Q: The target is a nucleic acid-binding protein from Agaricomycotina: MFSSARHAFARAPRRAFSTTSTRAYDVSKLILIGRLGKDPEVRTTKSDKEYASYTVATTNYPPPPPNPDGSRQEAGTTWHNIICFNPNQTNYLRTLQKGAQVYVEANFELRDPDPSADPSSAQAQRQIFLRHETIRVIRQAPSHSETQE

The starting binder is a nanobody: EVQLLESGGGEVQPGGSLRLSCAASGFTISTAITSWYRQAPGKQREWVSTIWSNGRTKYAESVKGRFTISRDNAKNTLYLQMSSLRAEDTAVYYCAKPKNEGGPVTDGEDSFYWGQGTLVTVKP

Here is the predicted structure of the unmutated complex.
Amino acid sequence: MFSSARHAFARAPRRAFSTTSTRAYDVSKLILIGRLGKDPEVRTTKSDKEYASYTVATTNYPPPPPNPDGSRQEAGTTWHNIICFNPNQTNYLRTLQKGAQVYVEANFELRDPDPSADPSSAQAQRQIFLRHETIRVIRQAPSHSETQE
Amino acid sequence: EVQLLESGGGEVQPGGSLRLSCAASGFTISTAITSWYRQAPGKQREWVSTIWSNGRTKYAESVKGRFTISRDNAKNTLYLQMSSLRAEDTAVYYCAKPKNEGGPVTDGEDSFYWGQGTLVTVKP
Repeated sequence: MFSSARHAFARAPRRAFSTTSTRAYDVSKLILIGRLGKDPEVRTTKSDKEYASYTVATTNYPPPPPNPDGSRQEAGTTWHNIICFNPNQTNYLRTLQKGAQVYVEANFELRDPDPSADPSSAQAQRQIFLRHETIRVIRQAPSHSETQE
Repeated sequence: EVQLLESGGGEVQPGGSLRLSCAASGFTISTAITSWYRQAPGKQREWVSTIWSNGRTKYAESVKGRFTISRDNAKNTLYLQMSSLRAEDTAVYYCAKPKNEGGPVTDGEDSFYWGQGTLVTVKP
């Protein structure tokens, strides 16, 4: 309801919401702050289209209970696999490197498993599919190995 | 404002060498990530090489062993030394600096600052 002065601004940037309502209110999105688990990989489909895949590591919460001697156990890590089909964003992603801290927004889908998969296997469960929307570098990968002089 | 200006392109024979330069202003090249891209006629822009702030480098498979990315921090300049050039290396070569943000999915071109490009022609 809001709002919006934004619907009138077709002059400078083109705005998708200028005059016609769509189902733009549906949102299914995962937001992450974590570290790249490796350099983003760029691959080519059979039709010669490039796409990127990357992994964001996040530390699980809460941490496990302490060991019997009182020492802490390491918290687990979740590895989020994200796919990008946009060619310009693929080119951006290839400039990033392992260890960079990033903010990511990805479209979240649950996809049905292959009906031929073994019912007792992990492949028989619904599959998480994350499609890249936005990435921001919060902190570049550590560069301590460069600073020896 | 960030500006990038490529130079050093020209015509060469197969097997020849060229060094491309990219003079940078508006940022410090030693603390940035910078890349070379190229675009041959009728093809999409293709990644060539990246140098990270920590000095790591990476190359497209098609140019490994033939091209070397480097920088001169005192001159704030990025280089691409190309050797053993082939006809398929003919393209306009661009230097690029990624922005701190990957822009919106629909506007991926805004994720970089680009130079104007320099033409490299390898005669058949």

Where do they meet?

A: The site covers the target's helical stretch from Asn88 to Thr95, its strand from Ile135 to Val137, and loop residues including Asp39, Gln97 and Gln140. Numbering runs sequentially along each chain, with no antibody scheme. All structures and outcomes here are computed, and none of these binders has been made or measured.

Q: What comes of swapping the binder's Ile33 to Val and Trp52 to Phe?

A: Ile33 grazes target Thr95 and Gln140, while Trp52 lies against Thr95 and Gln97 and hydrogen-bonds to the Thr95 backbone. The variant is predicted to bind much more tightly and becomes the parent, the design that later swaps build on. Val33 settles against Thr95, Phe52 loses the hydrogen bond but reaches target Leu96, and binder Arg56 bonds to Gln97. A closer fit around Thr95 may help, though neither swap is isolated.

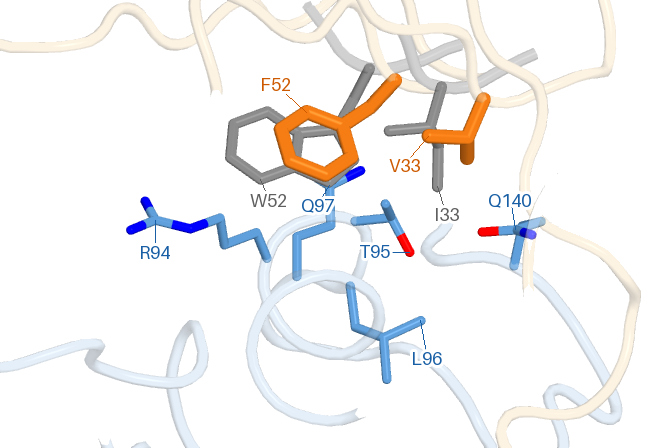
Trp52 to Phe and Ile33 to Val near target Thr95, with old side chains gray, new ones orange and target residues blue. Here and below, any dashes link polar atoms that lie close in one sampled model; some don't hold up in repeat predictions, and the text doesn't count them.

Q: And Phe52 to Ser with Asn54 to Ser?

A: In CDR2, Phe52 covers target Thr95, Leu96 and Gln97, and Asn54 hydrogen-bonds to Gln97. Predicted binding is much weaker, with no reliable placement on the target. Serine probably cannot replace the ring's broad surface.

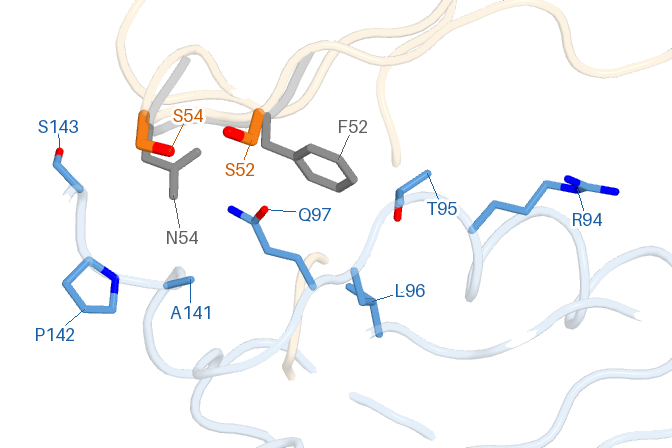
Phe52 to Ser and Asn54 to Ser, laid onto the parent's pose near target Thr95 and Gln97.

Q: What about Phe52 to Val with Asn54 to Gly?

A: The same contacts with target Thr95 through Gln97 are involved. This variant, too, is predicted to bind far more weakly, and its pose is uncertain. A small hydrophobic side chain may be insufficient, or glycine may loosen the loop.

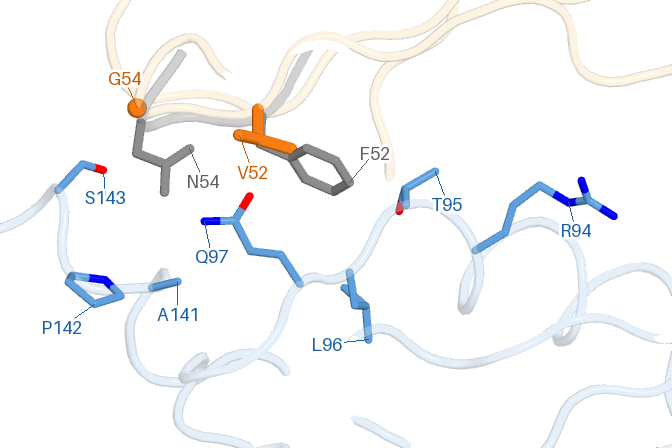
Phe52 to Val and Asn54 to Gly beside target Thr95 through Gln97.

Q: Suppose Asn54 goes to Thr, Ser111 to Tyr and Phe112 to Asn?

A: Asn54 bonds to target Gln97. In CDR3, Ser111 rests on target Tyr92, and Phe112 on Asn91, Tyr92 and Thr95. Much weaker binding is predicted, without a dependable pose. Losing the ring against the helix is one plausible cause.

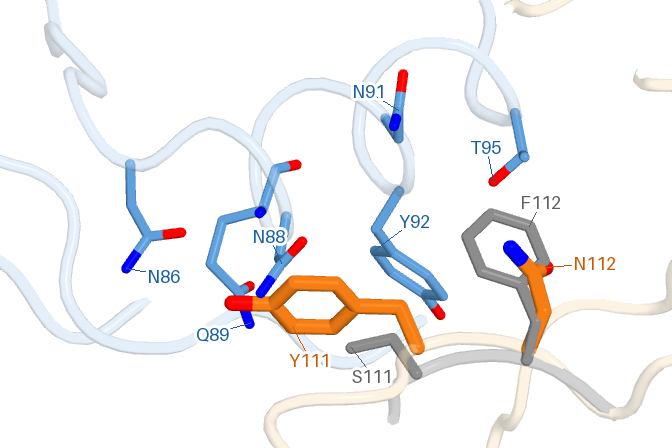
Ser111 to Tyr and Phe112 to Asn, laid onto the parent's pose near target Asn91 and Tyr92.

Q: How do Phe52 to Asn, Ser53 to Asn and Asn54 to Val fare?

A: Phe52 and Asn54 share target Gln97, and Ser53 brushes Gln140. The trio is predicted to bind much more weakly, and no trustworthy pose emerges. That again suggests a need for the ring at 52, although its neighbors change too.

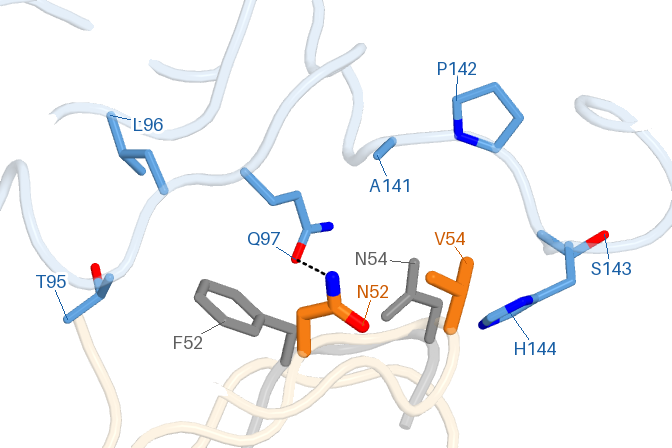
Phe52 to Asn and Asn54 to Val near target Gln97 and Ser143.

Q: What happens with Ser35 to Arg, Phe52 to Ile and Gly108 to Ala?

A: Ser35 just reaches target Thr95, which Phe52 also covers, and Gly108 has no steady partner. Predicted binding falls sharply, leaving the pose unresolved. Arginine might crowd Thr95, and branched isoleucine may imitate a flat ring poorly.

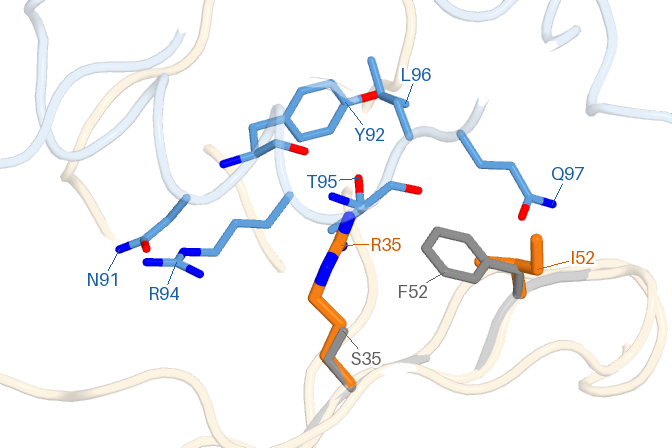
Phe52 to Ile and Ser35 to Arg, laid onto the parent's pose around target Thr95.

Q: And Asn54 to Met with Pro98 to Tyr?

A: Asn54 bonds to target Gln97, and Pro98 nestles against Tyr92 and Thr95. The pair is predicted to bind far more weakly. With no credible pose, crowding of the helix by the new tyrosine is only a guess.

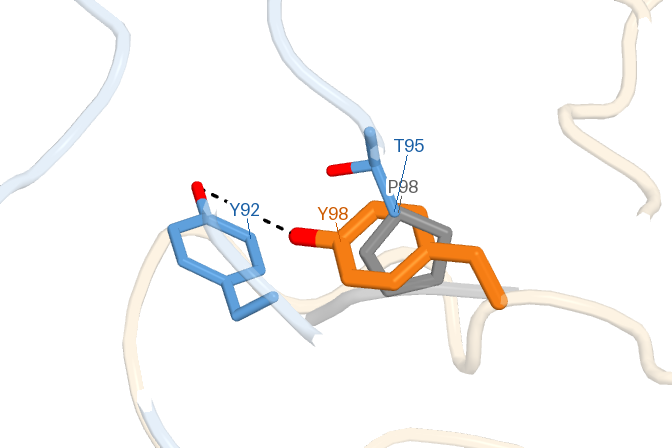
Pro98 to Tyr beside target Tyr92 and Thr95.

Q: What about Phe52 to Trp, Gly102 to Asp and Val105 to Thr?

A: Phe52 covers target Thr95 through Gln97, Gly102 pairs backbones with Ile135, and Val105 touches Asn86. This variant is predicted to bind much more tightly and becomes the parent.

The pose shifts, and Trp52 regains its bond to the Thr95 backbone. Asp102 pairs backbones with target Val137, Thr105 hydrogen-bonds to Asn88, and the binder's Gly103 backbone bonds to Tyr92. A reseated CDR3 may explain the gain, but no single swap can be credited.

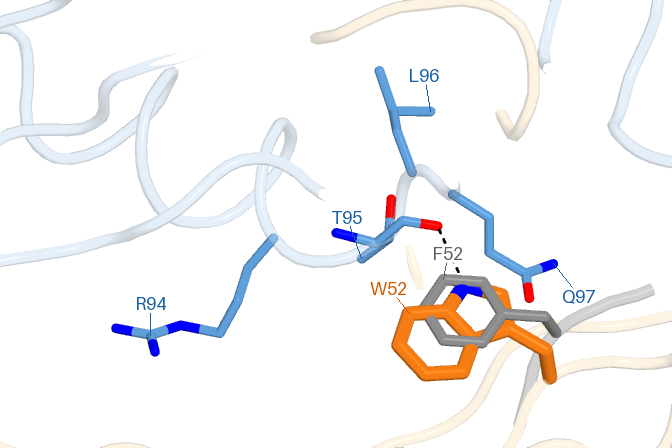
Phe52 to Trp beside target Arg94 through Gln97.

Q: From that parent, what do Asn54 to Thr, Gly55 to His and Pro104 to Leu do?

A: Asn54 now touches target Ser143, and Gly55 has no steady partner. Pro104 fits against target Gln89, Tyr92 and Ile135, its backbone bonding to Arg136. Binding is predicted to be much weaker. The binder shifts, Leu104 makes no lasting contact, and binder Arg56 lets go of Gln97. Proline's compact ring probably helps seat the loop.

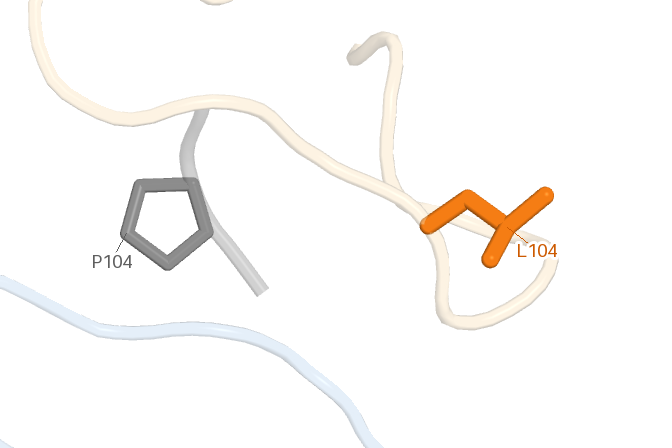
Pro104 to Leu, with the parent laid onto the new pose and no target residue close enough to draw.

Q: And Lys58 to Val with Glu109 to Asn?

A: Lys58 forms a salt bridge with target Asp39, and the Glu109 backbone bonds to Asn88. The variant is predicted to bind far more weakly. Asn109 keeps the backbone bond while Val58 loses contact, so the missing charge pair is the likelier cause.

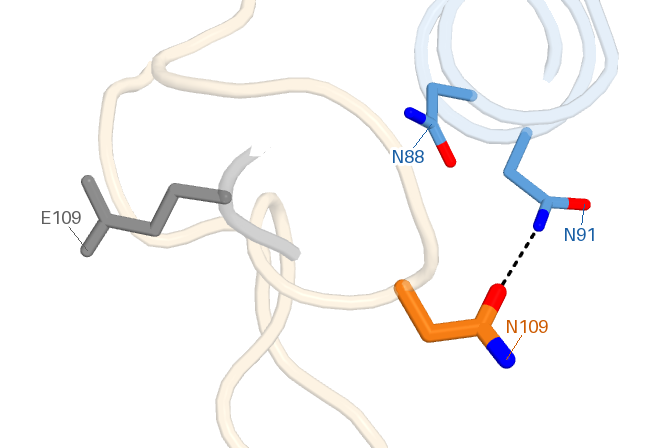
Glu109 to Asn near target Asn88 and Asn91, with the parent laid onto the new pose.

Q: How about Ser53 to Thr and Phe112 to Val?

A: Ser53 makes no steady contact, whereas Phe112 spans target Asn91 and Thr95. Predicted binding weakens greatly. Val112 reaches only Asn91, and binder Pro104 loses Ile135 and Arg136. Valine seems too short to span that part of the helix.

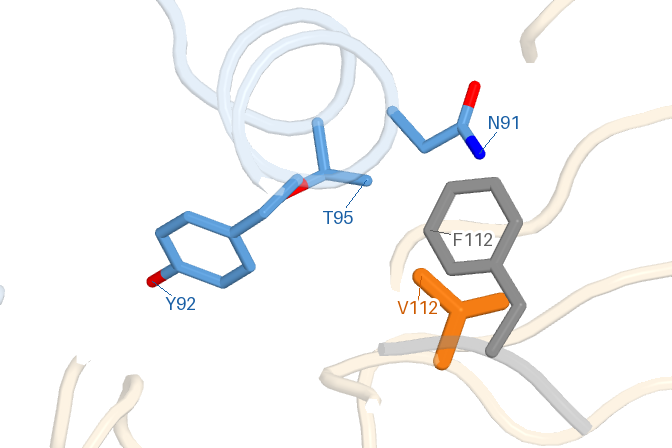
Phe112 to Val beside target Asn91, Tyr92 and Thr95.

Q: What follows from Pro98 to Met, Asp102 to Tyr and Glu109 to Thr?

A: Pro98 touches target Tyr92 and Thr95, while Asp102 and Glu109 bond through their backbones to Val137 and Asn88, respectively. The prediction is much weaker binding. Those contacts all persist, and Tyr102 adds packing against Val137. Binder Pro104 loses its bond to Arg136, but otherwise the contacts do little to explain the drop.

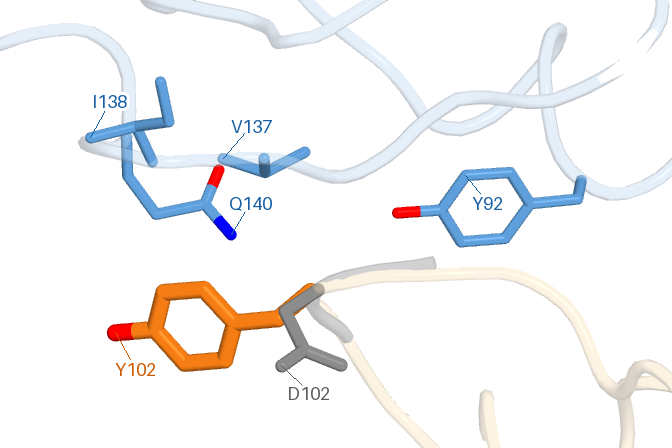
Asp102 to Tyr near target Val137 and Gln140.

Q: And Gly103 to Met with Pro104 to Phe?

A: Gly103 bonds to target Tyr92, and Pro104 bridges the helix and strand. This pair is predicted to bind much more weakly. Met103 only skims Ile135, Phe104 lies on target Thr134 and Arg136, and binder Glu101 and Asp102 lose their backbone bonds. The loop's shape may depend on its glycine and proline.

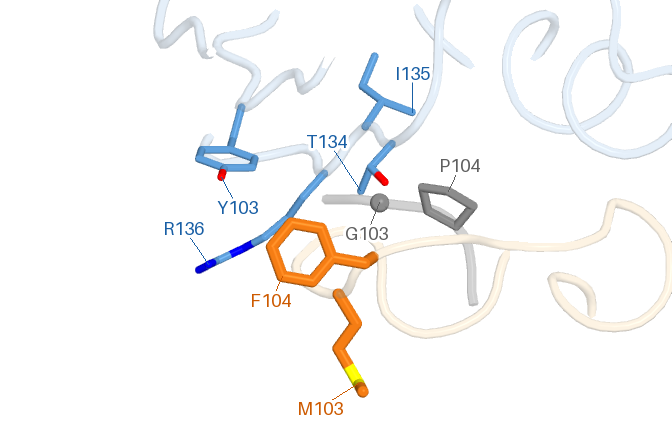
Pro104 to Phe and Gly103 to Met near target Thr134 through Arg136, with the parent laid onto the new pose.

Q: What of Arg56 to His, Gly103 to Pro and Phe112 to Arg?

A: Arg56 forms a salt bridge with target Asp39 and bonds to Gln97. Gly103 bonds to Tyr92, and Phe112 covers Asn91 and Thr95. Far weaker binding is expected, with no convincing pose. Any of the three could contribute, by removing a charge, constraining the loop or replacing a packing ring.

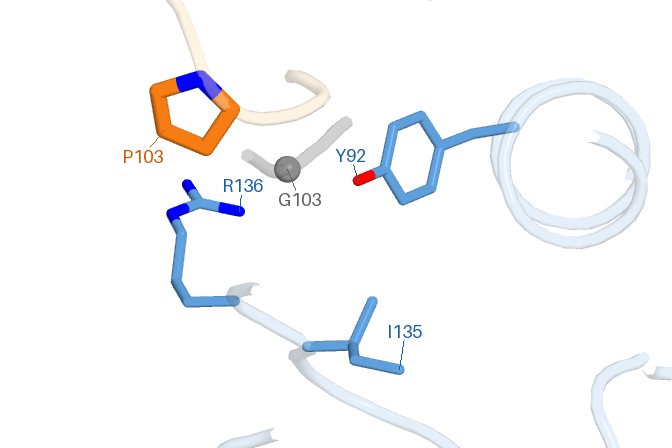
Gly103 to Pro, laid onto the parent's pose near target Tyr92 and Ile135.

Q: Suppose Asp102 goes to Trp, Pro104 to Trp and Ser111 to Gln?

A: Asp102 pairs with target Val137, Pro104 sits between helix and strand, and Ser111 hydrogen-bonds to Asn88. The variant is predicted to bind much more weakly. In a shifted pose, both tryptophans meet the target's Tyr103, Gln111 rests on Tyr92, and the Val137 pairing disappears. Their bulk probably displaces the loop.

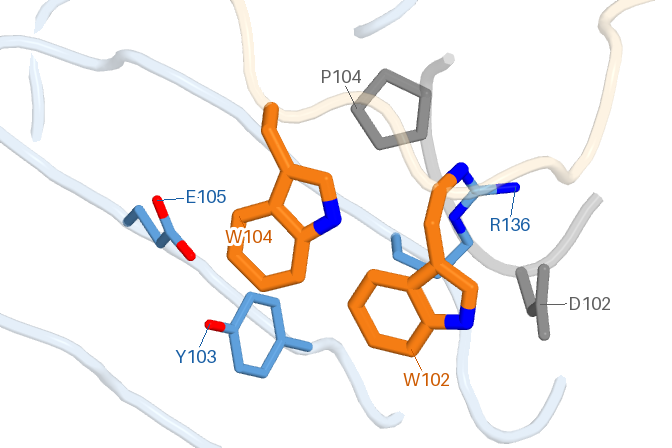
Pro104 to Trp and Asp102 to Trp near target Tyr103 and Arg136, with the parent laid onto the new pose.

Q: And Trp52 to Phe with Asp102 to Leu?

A: Trp52 covers target Thr95 and Gln97 and bonds to the Thr95 backbone, while Asp102 pairs with Val137. Predicted binding is essentially unchanged, so the parent stays. Phe52 keeps the packing, and Leu102 keeps the pairing while leaning on Val137. Neither tryptophan's hydrogen bond nor aspartate's charge appears essential.

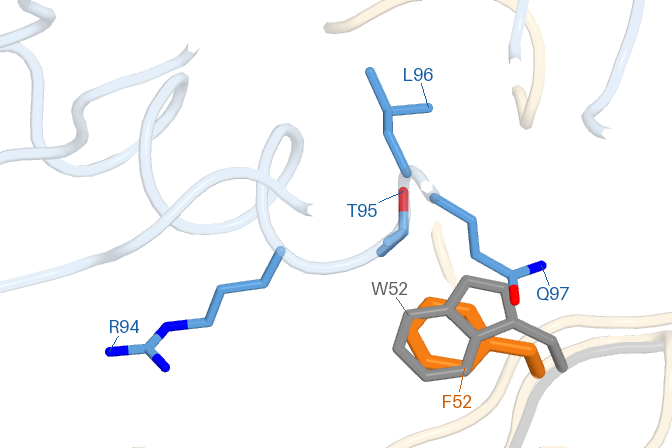
Trp52 to Phe beside target Thr95 and Gln97.

Q: What about Asp102 to Ile with Pro104 to Val?

A: Asp102 pairs with target Val137, and Pro104 touches Gln89, Tyr92, Ile135 and Arg136. This variant is predicted to bind more weakly. The pose moves, Ile102 loses contact, and Val104 retains only the backbone bond to Arg136. New contacts elsewhere, such as binder Tyr37 with target Asn91, apparently do not compensate.

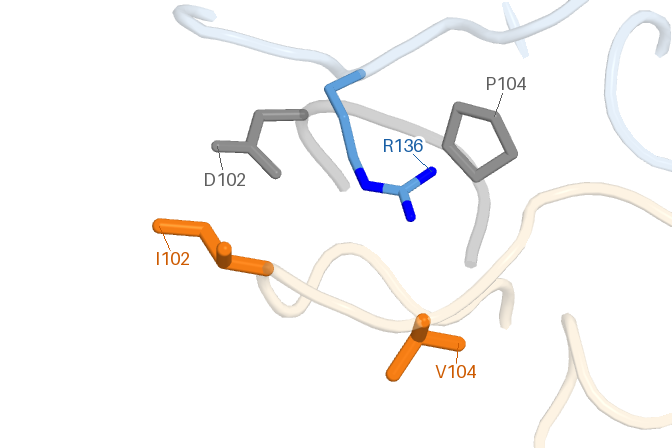
Pro104 to Val and Asp102 to Ile near target Arg136, with the parent laid onto the new pose.

Q: Which design comes out best?

A: The one carrying Ile33 to Val, Gly102 to Asp and Val105 to Thr, with Trp52 restored. Its modelled interface is confident, and it is predicted to bind much more tightly than the start. Its sequence is: EVQLLESGGGEVQPGGSLRLSCAASGFTISTAVTSWYRQAPGKQREWVSTIWSNGRTKYAESVKGRFTISRDNAKNTLYLQMSSLRAEDTAVYYCAKPKNEDGPTTDGEDSFYWGQGTLVTVKP

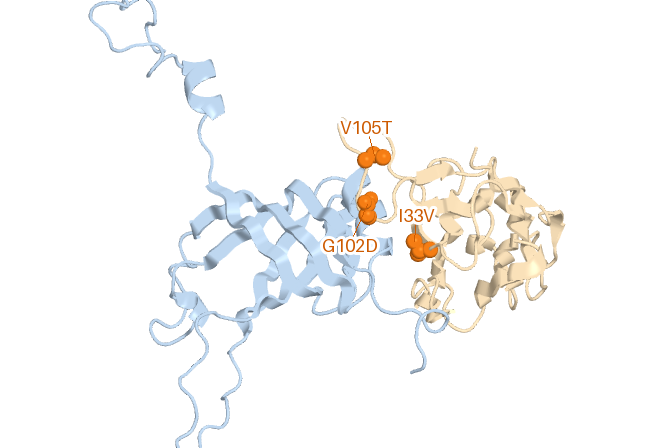
The final complex, with the target pale blue, the binder pale orange and side chains that differ from the start as orange spheres.

Q: So what does this target want from a binder?

A: The predictions favor close packing around target Thr95 by an aromatic residue at binder position 52, either Trp or Phe, together with Val33, Pro98 and Phe112. They also favor the positive charges of Arg56 and Lys58 facing target Asp39, and the small hydroxyl side chains of Thr105 and Ser111 beside target Asn88.

In CDR3, they favor Gly103 and Pro104, which seem to position the backbone against target Tyr92 and the strand. Binder position 102 bonds through its backbone and accommodates Asp or Leu.

They disfavor removing the ring at 52 or 112, giving up the salt bridges, adding bulk at 98 or 103, and replacing Pro104. Because every variant combines swaps, these preferences for individual positions remain inferences.